The target is a bacterial protein containing a DUF3291 domain. The site combines its N-terminal loop, a helical surface rich in aromatic residues, and a neighboring stretch of strand and loop where arginines flank a hydrophobic patch.

Target sequence: MPAIPWRTFGAPDPNGDFAALLSYLPLKSYWRVFPFFFYTAQVMKQLASARGLLGYALLARPLSKRFWTLSAWKNGEALRAFVQHPPHLRIMTALAPHMDKTKFIRWTVKGSQLPLQWDHALERFDGNHTTKDG

The binder is a nanobody, and the working design begins as: QVQLQESGGGLVQPGGSLRLSCIASGRTSSIYEMGWFRQVPGKERTFVSGIELSSGKTYYVNSVKGRFTISRDRAKNTVYLQMNSLKPEDTAVYYCAAFRVLTWRAYWGQGTQVTVSS

This is the structural model for those sequences.
């Protein structure tokens, strides 16, 4: 059961191509789990006004300090603009020294494949895909 | 709202066993993970063991693997921690934690003392 089920922000063309992102965010310490929840609330406010967002979900396993975000965007430019603006930028800068190795996996989906499915996204994660591009 | 009540702590000799219980009440149907943390005075709480309530998948910190077993009884809204081969370093207050969907906090019990003393 995800911590935030999929939230839809648009009705994309079923035949259109859209950018999908899975982010993996492991924390080093349980002291950072509680600030992580506070930061998530701030990022959700930013997402509510983000241009080009089609939807998002969050998977949380706090007892093992592991978190995943799943999102779909009109294009890579919209995603990059979101990532590079406060509060997301400030929060990730503050969290970076307190995370283990993160992973970011990107792919293209058709509008008919939205909402993104956790089982399909996690298969890509388990296949050891590592993406350096933001 | 969720309330958690731990029980089963006590004083035990090294090599002994204890079984902790944590009963959840309130809005329990939306709890997706439960587990155990422990705290020694002057130190932060540390993870011991956890269970995903839907799948039954379990997690353990390395120092307790093979000695501790977490389990759940979904009908009773209860998780258990069976602690075998107890060592003095397992001495701590053990806290039950629960996480609910759409809630940005952990729910905690009041803790139960486990003392392993020769």
């Amino acid at each position: 059961m995800p911590a935030i089920p999929w939230r839809t922000f648009g009705a994309p063309d079923p035949n259109g191509d859209f950018a999908a992102l899975l982010s993996y965010l492991p924390l080093k310490s349980y002291w950072r789990v509680f600030p992580f929840f506070f930061y998530t609330a701030q990022v959700m406010k930013q997402l509510a006004s983000a241009r080009g967002l089609l939807g998002y979900a969050l998977l949380a396993r706090p007892l093992s300090k592991r978190f995943w975000t799943l999102s779909a965007w009109k294009n890579g430019e919209a995603l990059r603009a979101f990532v590079q603006h406060p509060p997301h930028l400030r929060i990730m800068t503050a969290l970076a020294p307190h995370m283990d190795k993160t992973k970011f996996i990107r792919w293209t989906v058709k509008g008919s494949q939205l909402p993104l499915q956790w089982d399909h996204a996690l298969e890509r994660f388990d296949g050891n895909h590592t993406t350096k591009d933001g | 709202q969720v309330q958690l009540q731990e029980s089963g702590g006590g004083l035990v000799q090294p090599g002994g066993s204890l079984r902790l219980s944590c009963i959840a009440s309130g809005r329990t149907s939306s709890i997706y993970e439960m587990g155990w943390f422990r705290q020694v005075p002057g130190k932060e709480r540390t993870f011991v063991s956890g269970i995903e309530l839907s799948s039954g998948k379990t997690y353990y910190v390395n120092s307790v693997k093979g000695r501790f077993t977490i389990s759940r009884d979904r009908a009773k809204n209860t998780v258990y921690l069976q602690m075998n081969s107890l060592k003095p370093e397992d001495t701590a207050v053990y806290y039950c934690a629960a996480f609910r969907v759409l809630t940005w906090r952990a729910y905690w019990g009041q803790g139960t003392q486990v003392t392993v003393s020769s």

Residues are numbered sequentially along each chain, not by an antibody convention. All structures and binding effects here are computed, and would need experiments to confirm them.

The first variant, F99M in CDR3, is predicted to be detrimental to binding relative to the working design. The binder's Phe99 rests against the target's Phe37, Pro62 and Leu63, bridging a helix and a loop. With methionine, no reliable binding arrangement emerges. Methionine is also hydrophobic, so the flat, rigid shape of the ring may be what matters.

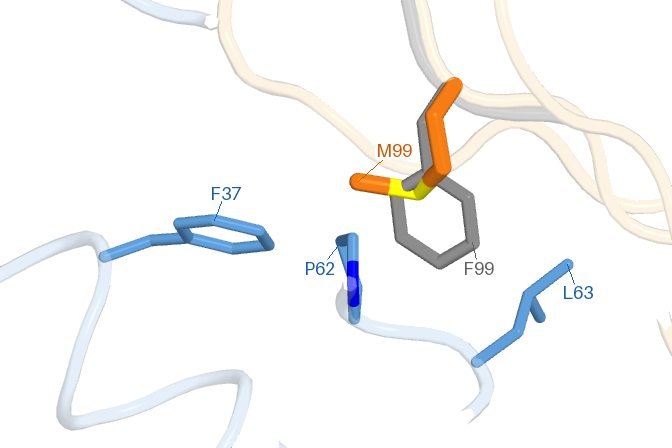
F99M laid onto the earlier pose near target Phe37, Pro62 and Leu63, with the old side chain gray, the new one orange and target residues blue. Only one of the repeated predictions is pictured each time, with dashes for its possible hydrogen bonds; some don't hold up in repeat predictions, and the text doesn't count them.

With W104E in CDR3, the target is predicted to be engaged less well than by the working design. Trp104 lies against the target's Ile4, Phe37, Thr40, Met44 and Leu58, whereas the glutamate variant cannot be placed with confidence. This largely nonpolar pocket probably offers little to compensate for burying a charge.

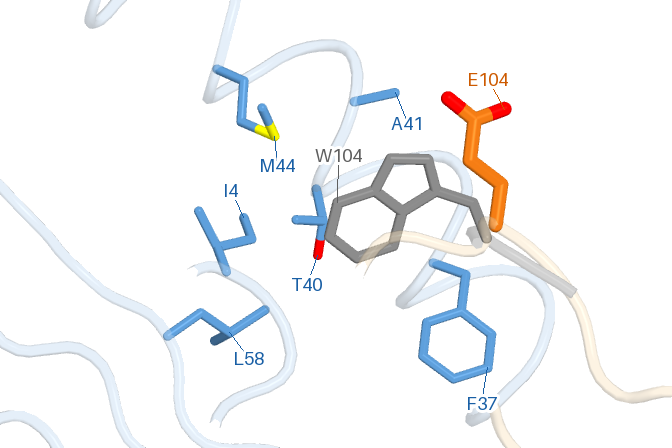
W104E laid onto the earlier pose, with target Ile4, Phe37, Met44 and Leu58.

The predicted effect of G35P, in CDR1, is weaker binding. Gly35 only grazes the target's Leu63, and proline leaves the complex uncertain. Since there is little contact to lose, proline may instead distort the nanobody's backbone or crowd its neighbors.

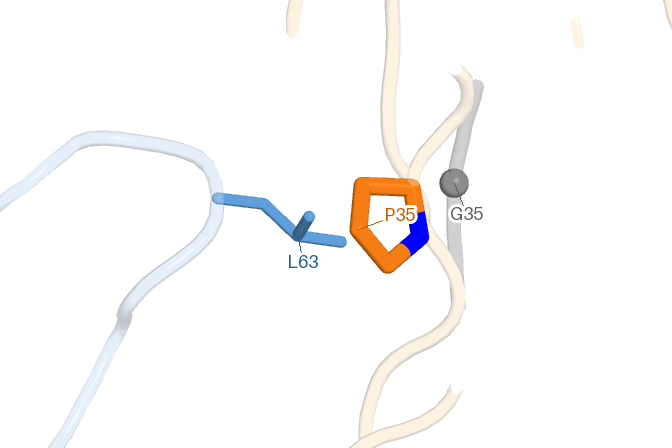
G35P laid onto the earlier pose beside target Leu63.

G35E, at the same position, is expected to harm binding. The light touch on target Leu63 again gives way to an unreliable model. That such different side chains both fare worse suggests there is little room here for anything larger than glycine.

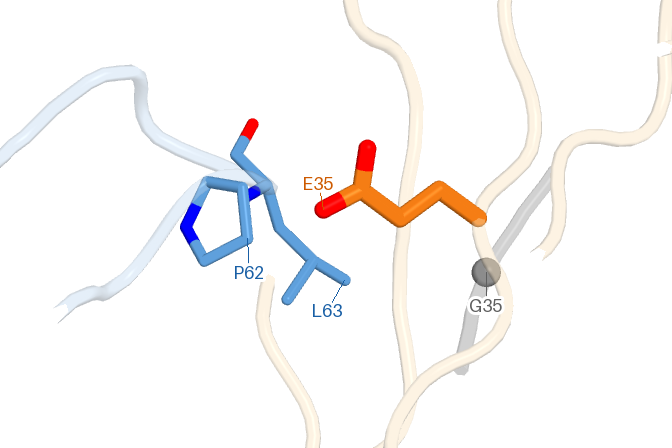
G35E beside target Pro62 and Leu63.

With F99L in place, predicted engagement of the target is worse. No dependable arrangement replaces the ring's contacts with target Phe37, Pro62 and Leu63. As with methionine, hydrophobicity alone seems insufficient, and the starting sequence remains the working design.

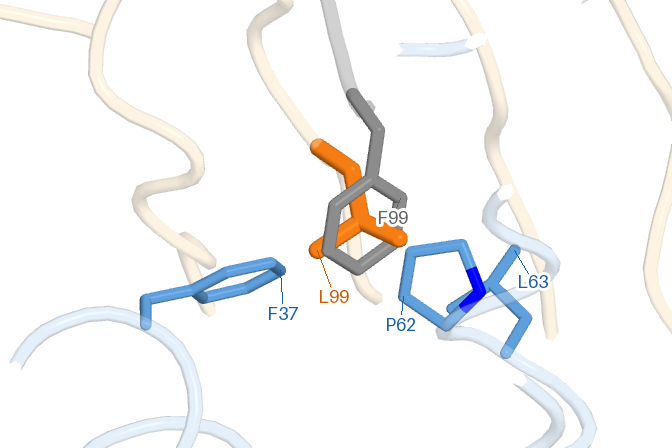
F99L with target Phe37, Pro62 and Leu63.

The expected effect of T103S, in CDR3, is that binding gets stronger. Neither threonine nor serine keeps a consistent contact with the target. Elsewhere, the binder's Val101 gains contact with target Pro5, while its Trp108 loses contact with target Phe34. These shifts do not clearly explain the gain, though removing a methyl group may let the loop settle differently. T103S joins the working design.

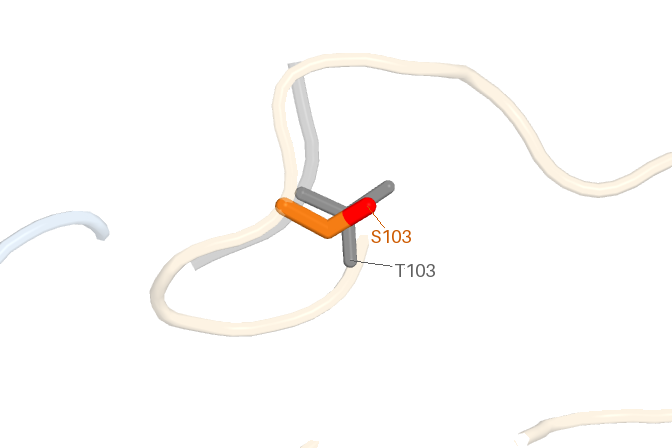
T103S, with no target residue close enough to be drawn.

L102G, next door in CDR3, is predicted to be highly beneficial for binding. Leu102 forms a backbone-to-backbone hydrogen bond with the target's Ala3 and leans on its Ile4 and Pro5. Glycine gives up that packing but keeps the hydrogen bond. Meanwhile, the binder's Phe37 and Phe99 both reach target Phe34, and its Trp104 reaches target Ala3. A smaller, more flexible residue plausibly lets these aromatic groups seat better, which would mean that a side chain can touch the target and still be in the way. L102G is carried forward.

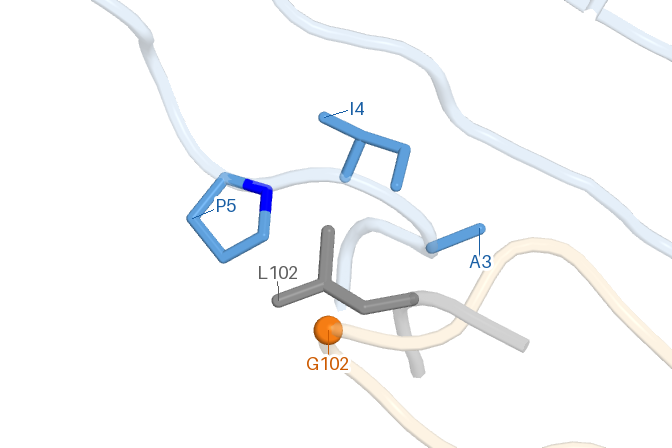
L102G alongside target Ala3, Ile4 and Pro5.

With V101S in CDR3, the target is predicted to be engaged better than by the working design. Val101 makes nonpolar contact with the target's Met1 and Pro5. Serine keeps Met1, lets go of Pro5 and adds a hydrogen bond to the backbone of target Pro2, while the binder's Tyr32 picks up contact with Met1. A small hydroxyl side chain appears well suited to the accessible backbone of this terminal loop. The working design now carries T103S, L102G and V101S.

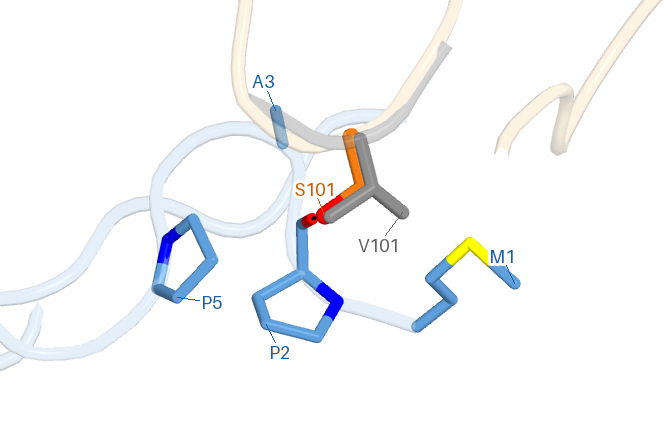
V101S with target Met1, Pro2, Ala3 and Pro5.

Y59T, in CDR2, is expected to make binding neither stronger nor weaker. Tyr59 sits against the target's Leu63 and Ser64 and hydrogen-bonds to its Arg66, whereas threonine only brushes target Tyr30, Leu63 and Ser64. The tyrosine's contacts therefore seem to bring little net benefit, perhaps because water can satisfy the same polar groups. The working design keeps Tyr59.

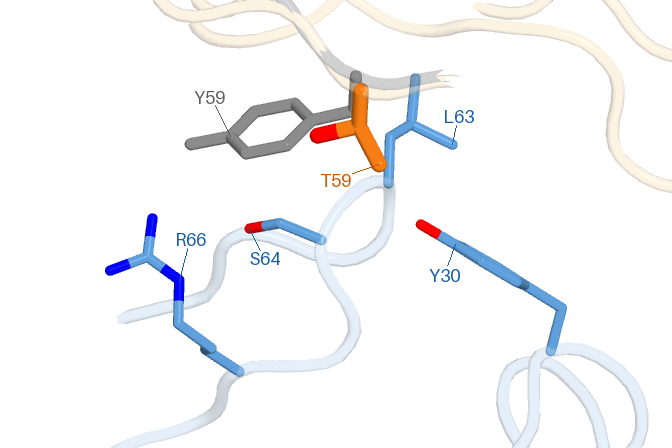
Y59T near target Tyr30, Leu63, Ser64 and Arg66.

G102M is predicted to be strongly detrimental to binding. Methionine preserves the backbone hydrogen bond to target Ala3 and touches Ile4 and Pro5, much as leucine does. The binder's Ser101 even gains a hydrogen bond to the Ala3 backbone. However, binder Tyr32 parts from target Met1, and the framework residues Phe37 and Thr46 part from target Phe34 and Trp31, respectively. Taken together, leucine and methionine suggest that bulk here buys local contact at the expense of the wider fit. Gly102 stays.

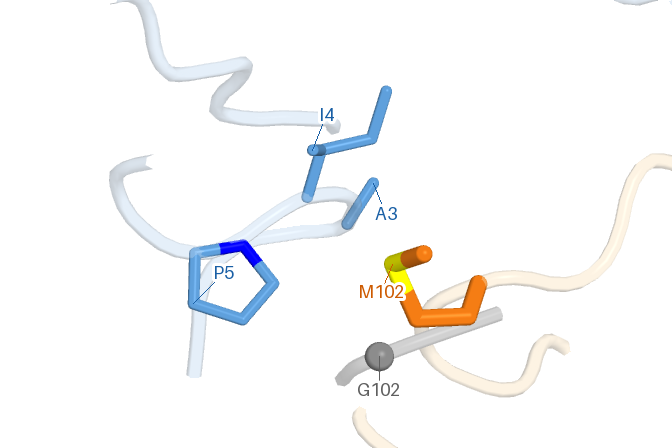
G102M alongside target Ala3, Ile4 and Pro5.

With Y32K in CDR1, the nanobody is predicted to engage the target far less well. Tyr32 spans the target's Met1, Ala3, Ala60 and Pro62, linking the N-terminus to the strand and loop. The lysine variant finds no convincing placement. A flexible, charged chain is probably a poor substitute for a broad ring on this nonpolar surface.

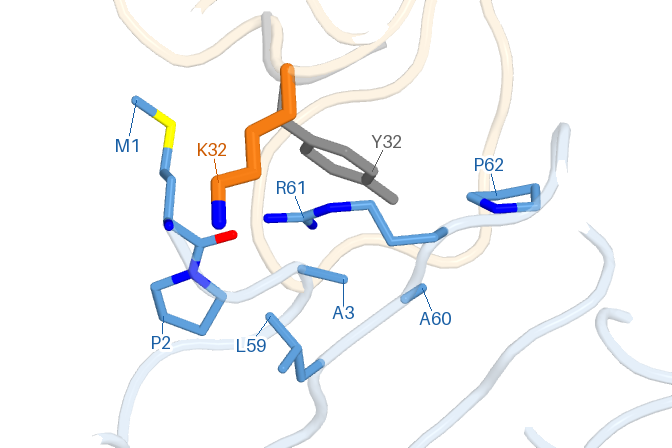
Y32K laid onto the earlier pose, with target Met1, Ala3, Ala60, Arg61 and Pro62.

The predicted effect of S101I is much weaker binding. Isoleucine touches target Met1 and Pro5, as valine does, but cannot make serine's hydrogen bond to the Pro2 backbone. The binder's Tyr32 also loses Met1. Both branched hydrophobic residues fare worse than serine, supporting the idea that small size and a hydrogen bond count for more here than added nonpolar surface.

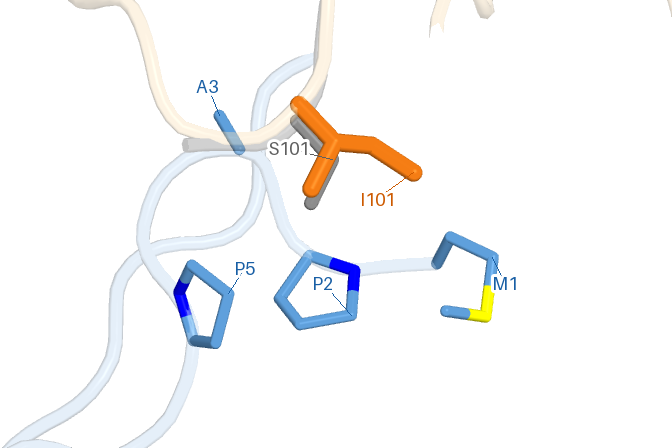
S101I with target Met1, Pro2, Ala3 and Pro5.

F99Y is predicted to be very damaging to binding. In the working design, Phe99 nestles among the target's Phe34, Phe37, Pro62 and Leu63, but with tyrosine the complex is no longer modelled reliably. The added hydroxyl may lack both room and a polar partner. Together with the methionine and leucine variants, this points to a need for a ring that is wholly nonpolar.

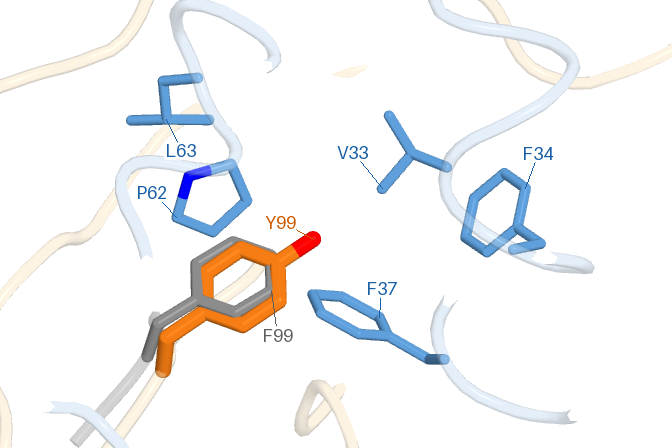
F99Y among target Val33, Phe34, Phe37, Pro62 and Leu63.

With Y32F in place, computed engagement is far worse than for the working design. The ring still meets target Ala3, Ala60 and Pro62, but no longer Met1. Farther away, binder Tyr59 loses target Leu63 and binder Phe99 loses target Phe34. The tyrosine hydroxyl may help position the target's N-terminus, although no hydrogen bond from it to the target is seen, and the contacts only partly explain so large a drop.

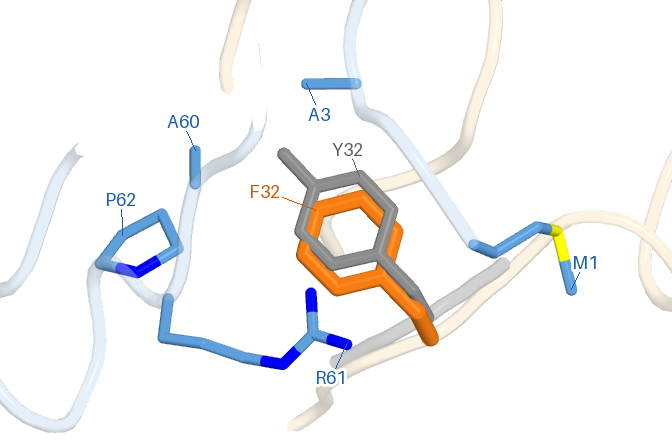
Y32F near target Met1, Ala3, Ala60 and Pro62.

The expected effect of W104F is that binding gets much weaker. In the working design, Trp104 fits into an extensive pocket and hydrogen-bonds to the backbone of target Phe37. Phenylalanine retains the target's Ile4, Phe37, Thr40, Ala41 and Met44, but loses Ala3, Phe36, Leu58, Ala60 and Phe67, and has no NH in its ring to make the bond. Binder Ser101 gains a hydrogen bond to the target's Ala3 backbone, yet binder Tyr32, Phe37 and Thr46 each lose packing, and binder Lys57 comes close to the like-charged target Arg66. The pocket appears to favor both the reach and the donor group of tryptophan.

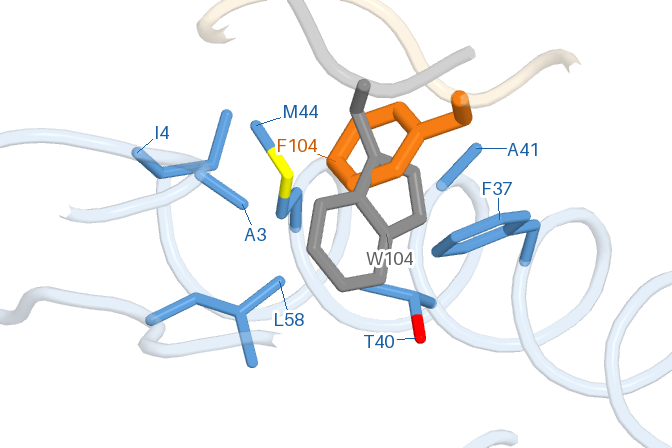
W104F with target Ile4, Phe37, Thr40, Met44 and Leu58.

Y59D is expected to be strongly detrimental to binding. Tyrosine's contacts with target Leu63, Ser64 and Arg66 give way to a complex too uncertain to interpret, even though aspartate might seem a natural partner for the arginine. Because threonine is tolerated, loss of the ring is unlikely to be the whole cause. A short, charged side chain near Leu63 may be the difficulty, and Tyr59 is retained.

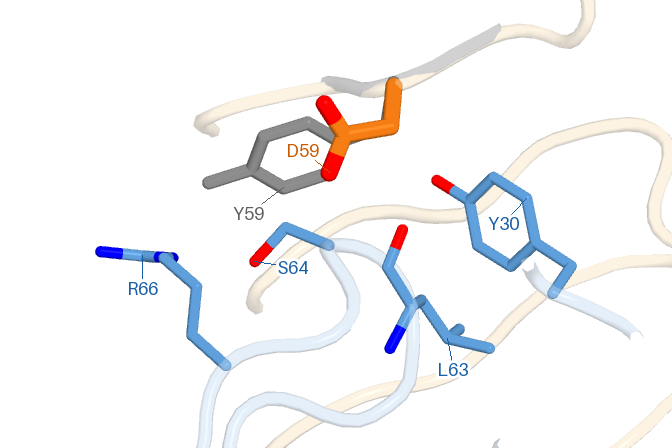
Y59D laid onto the earlier pose, with target Tyr30, Leu63, Ser64 and Arg66.

The best design overall combines V101S, L102G and T103S. It has a confidently modelled interface and is predicted to bind far better than the starting nanobody.

Final sequence: QVQLQESGGGLVQPGGSLRLSCIASGRTSSIYEMGWFRQVPGKERTFVSGIELSSGKTYYVNSVKGRFTISRDRAKNTVYLQMNSLKPEDTAVYYCAAFRSGSWRAYWGQGTQVTVSS

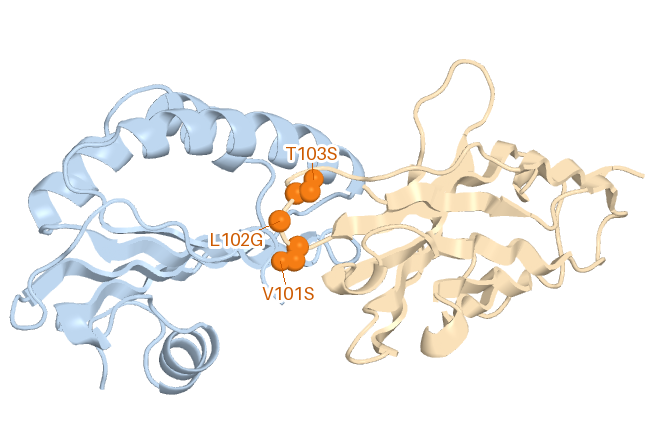
The final complex, with the target pale blue, the binder pale orange and the substitutions V101S, L102G and T103S marked as orange spheres.

Against this target, the predictions favor a binder anchored by specific aromatic residues: Trp104 in the pocket between helix and strands, Phe99 between the target's helical phenylalanines and its Pro62 and Leu63, and Tyr32 beside the N-terminus. Even close aromatic relatives are poor replacements. Between the CDR3 anchors, they favor small residues, with Ser101 and Gly102 hydrogen-bonding to the target's N-terminal backbone and Ser103 next to them.

Around this core, the binder's Glu33 hydrogen-bonds to the backbone of target Leu63, its Glu52 pairs with target Arg61 and Arg66, and its framework covers target Tyr30, Trp31 and Phe34, though no variant tests these positions. Binder position 59 accepts tyrosine or threonine. The predictions argue against hydrophobic bulk at 101 and 102, against replacing Gly35, and against the charged side chains tried at 32, 59 and 104.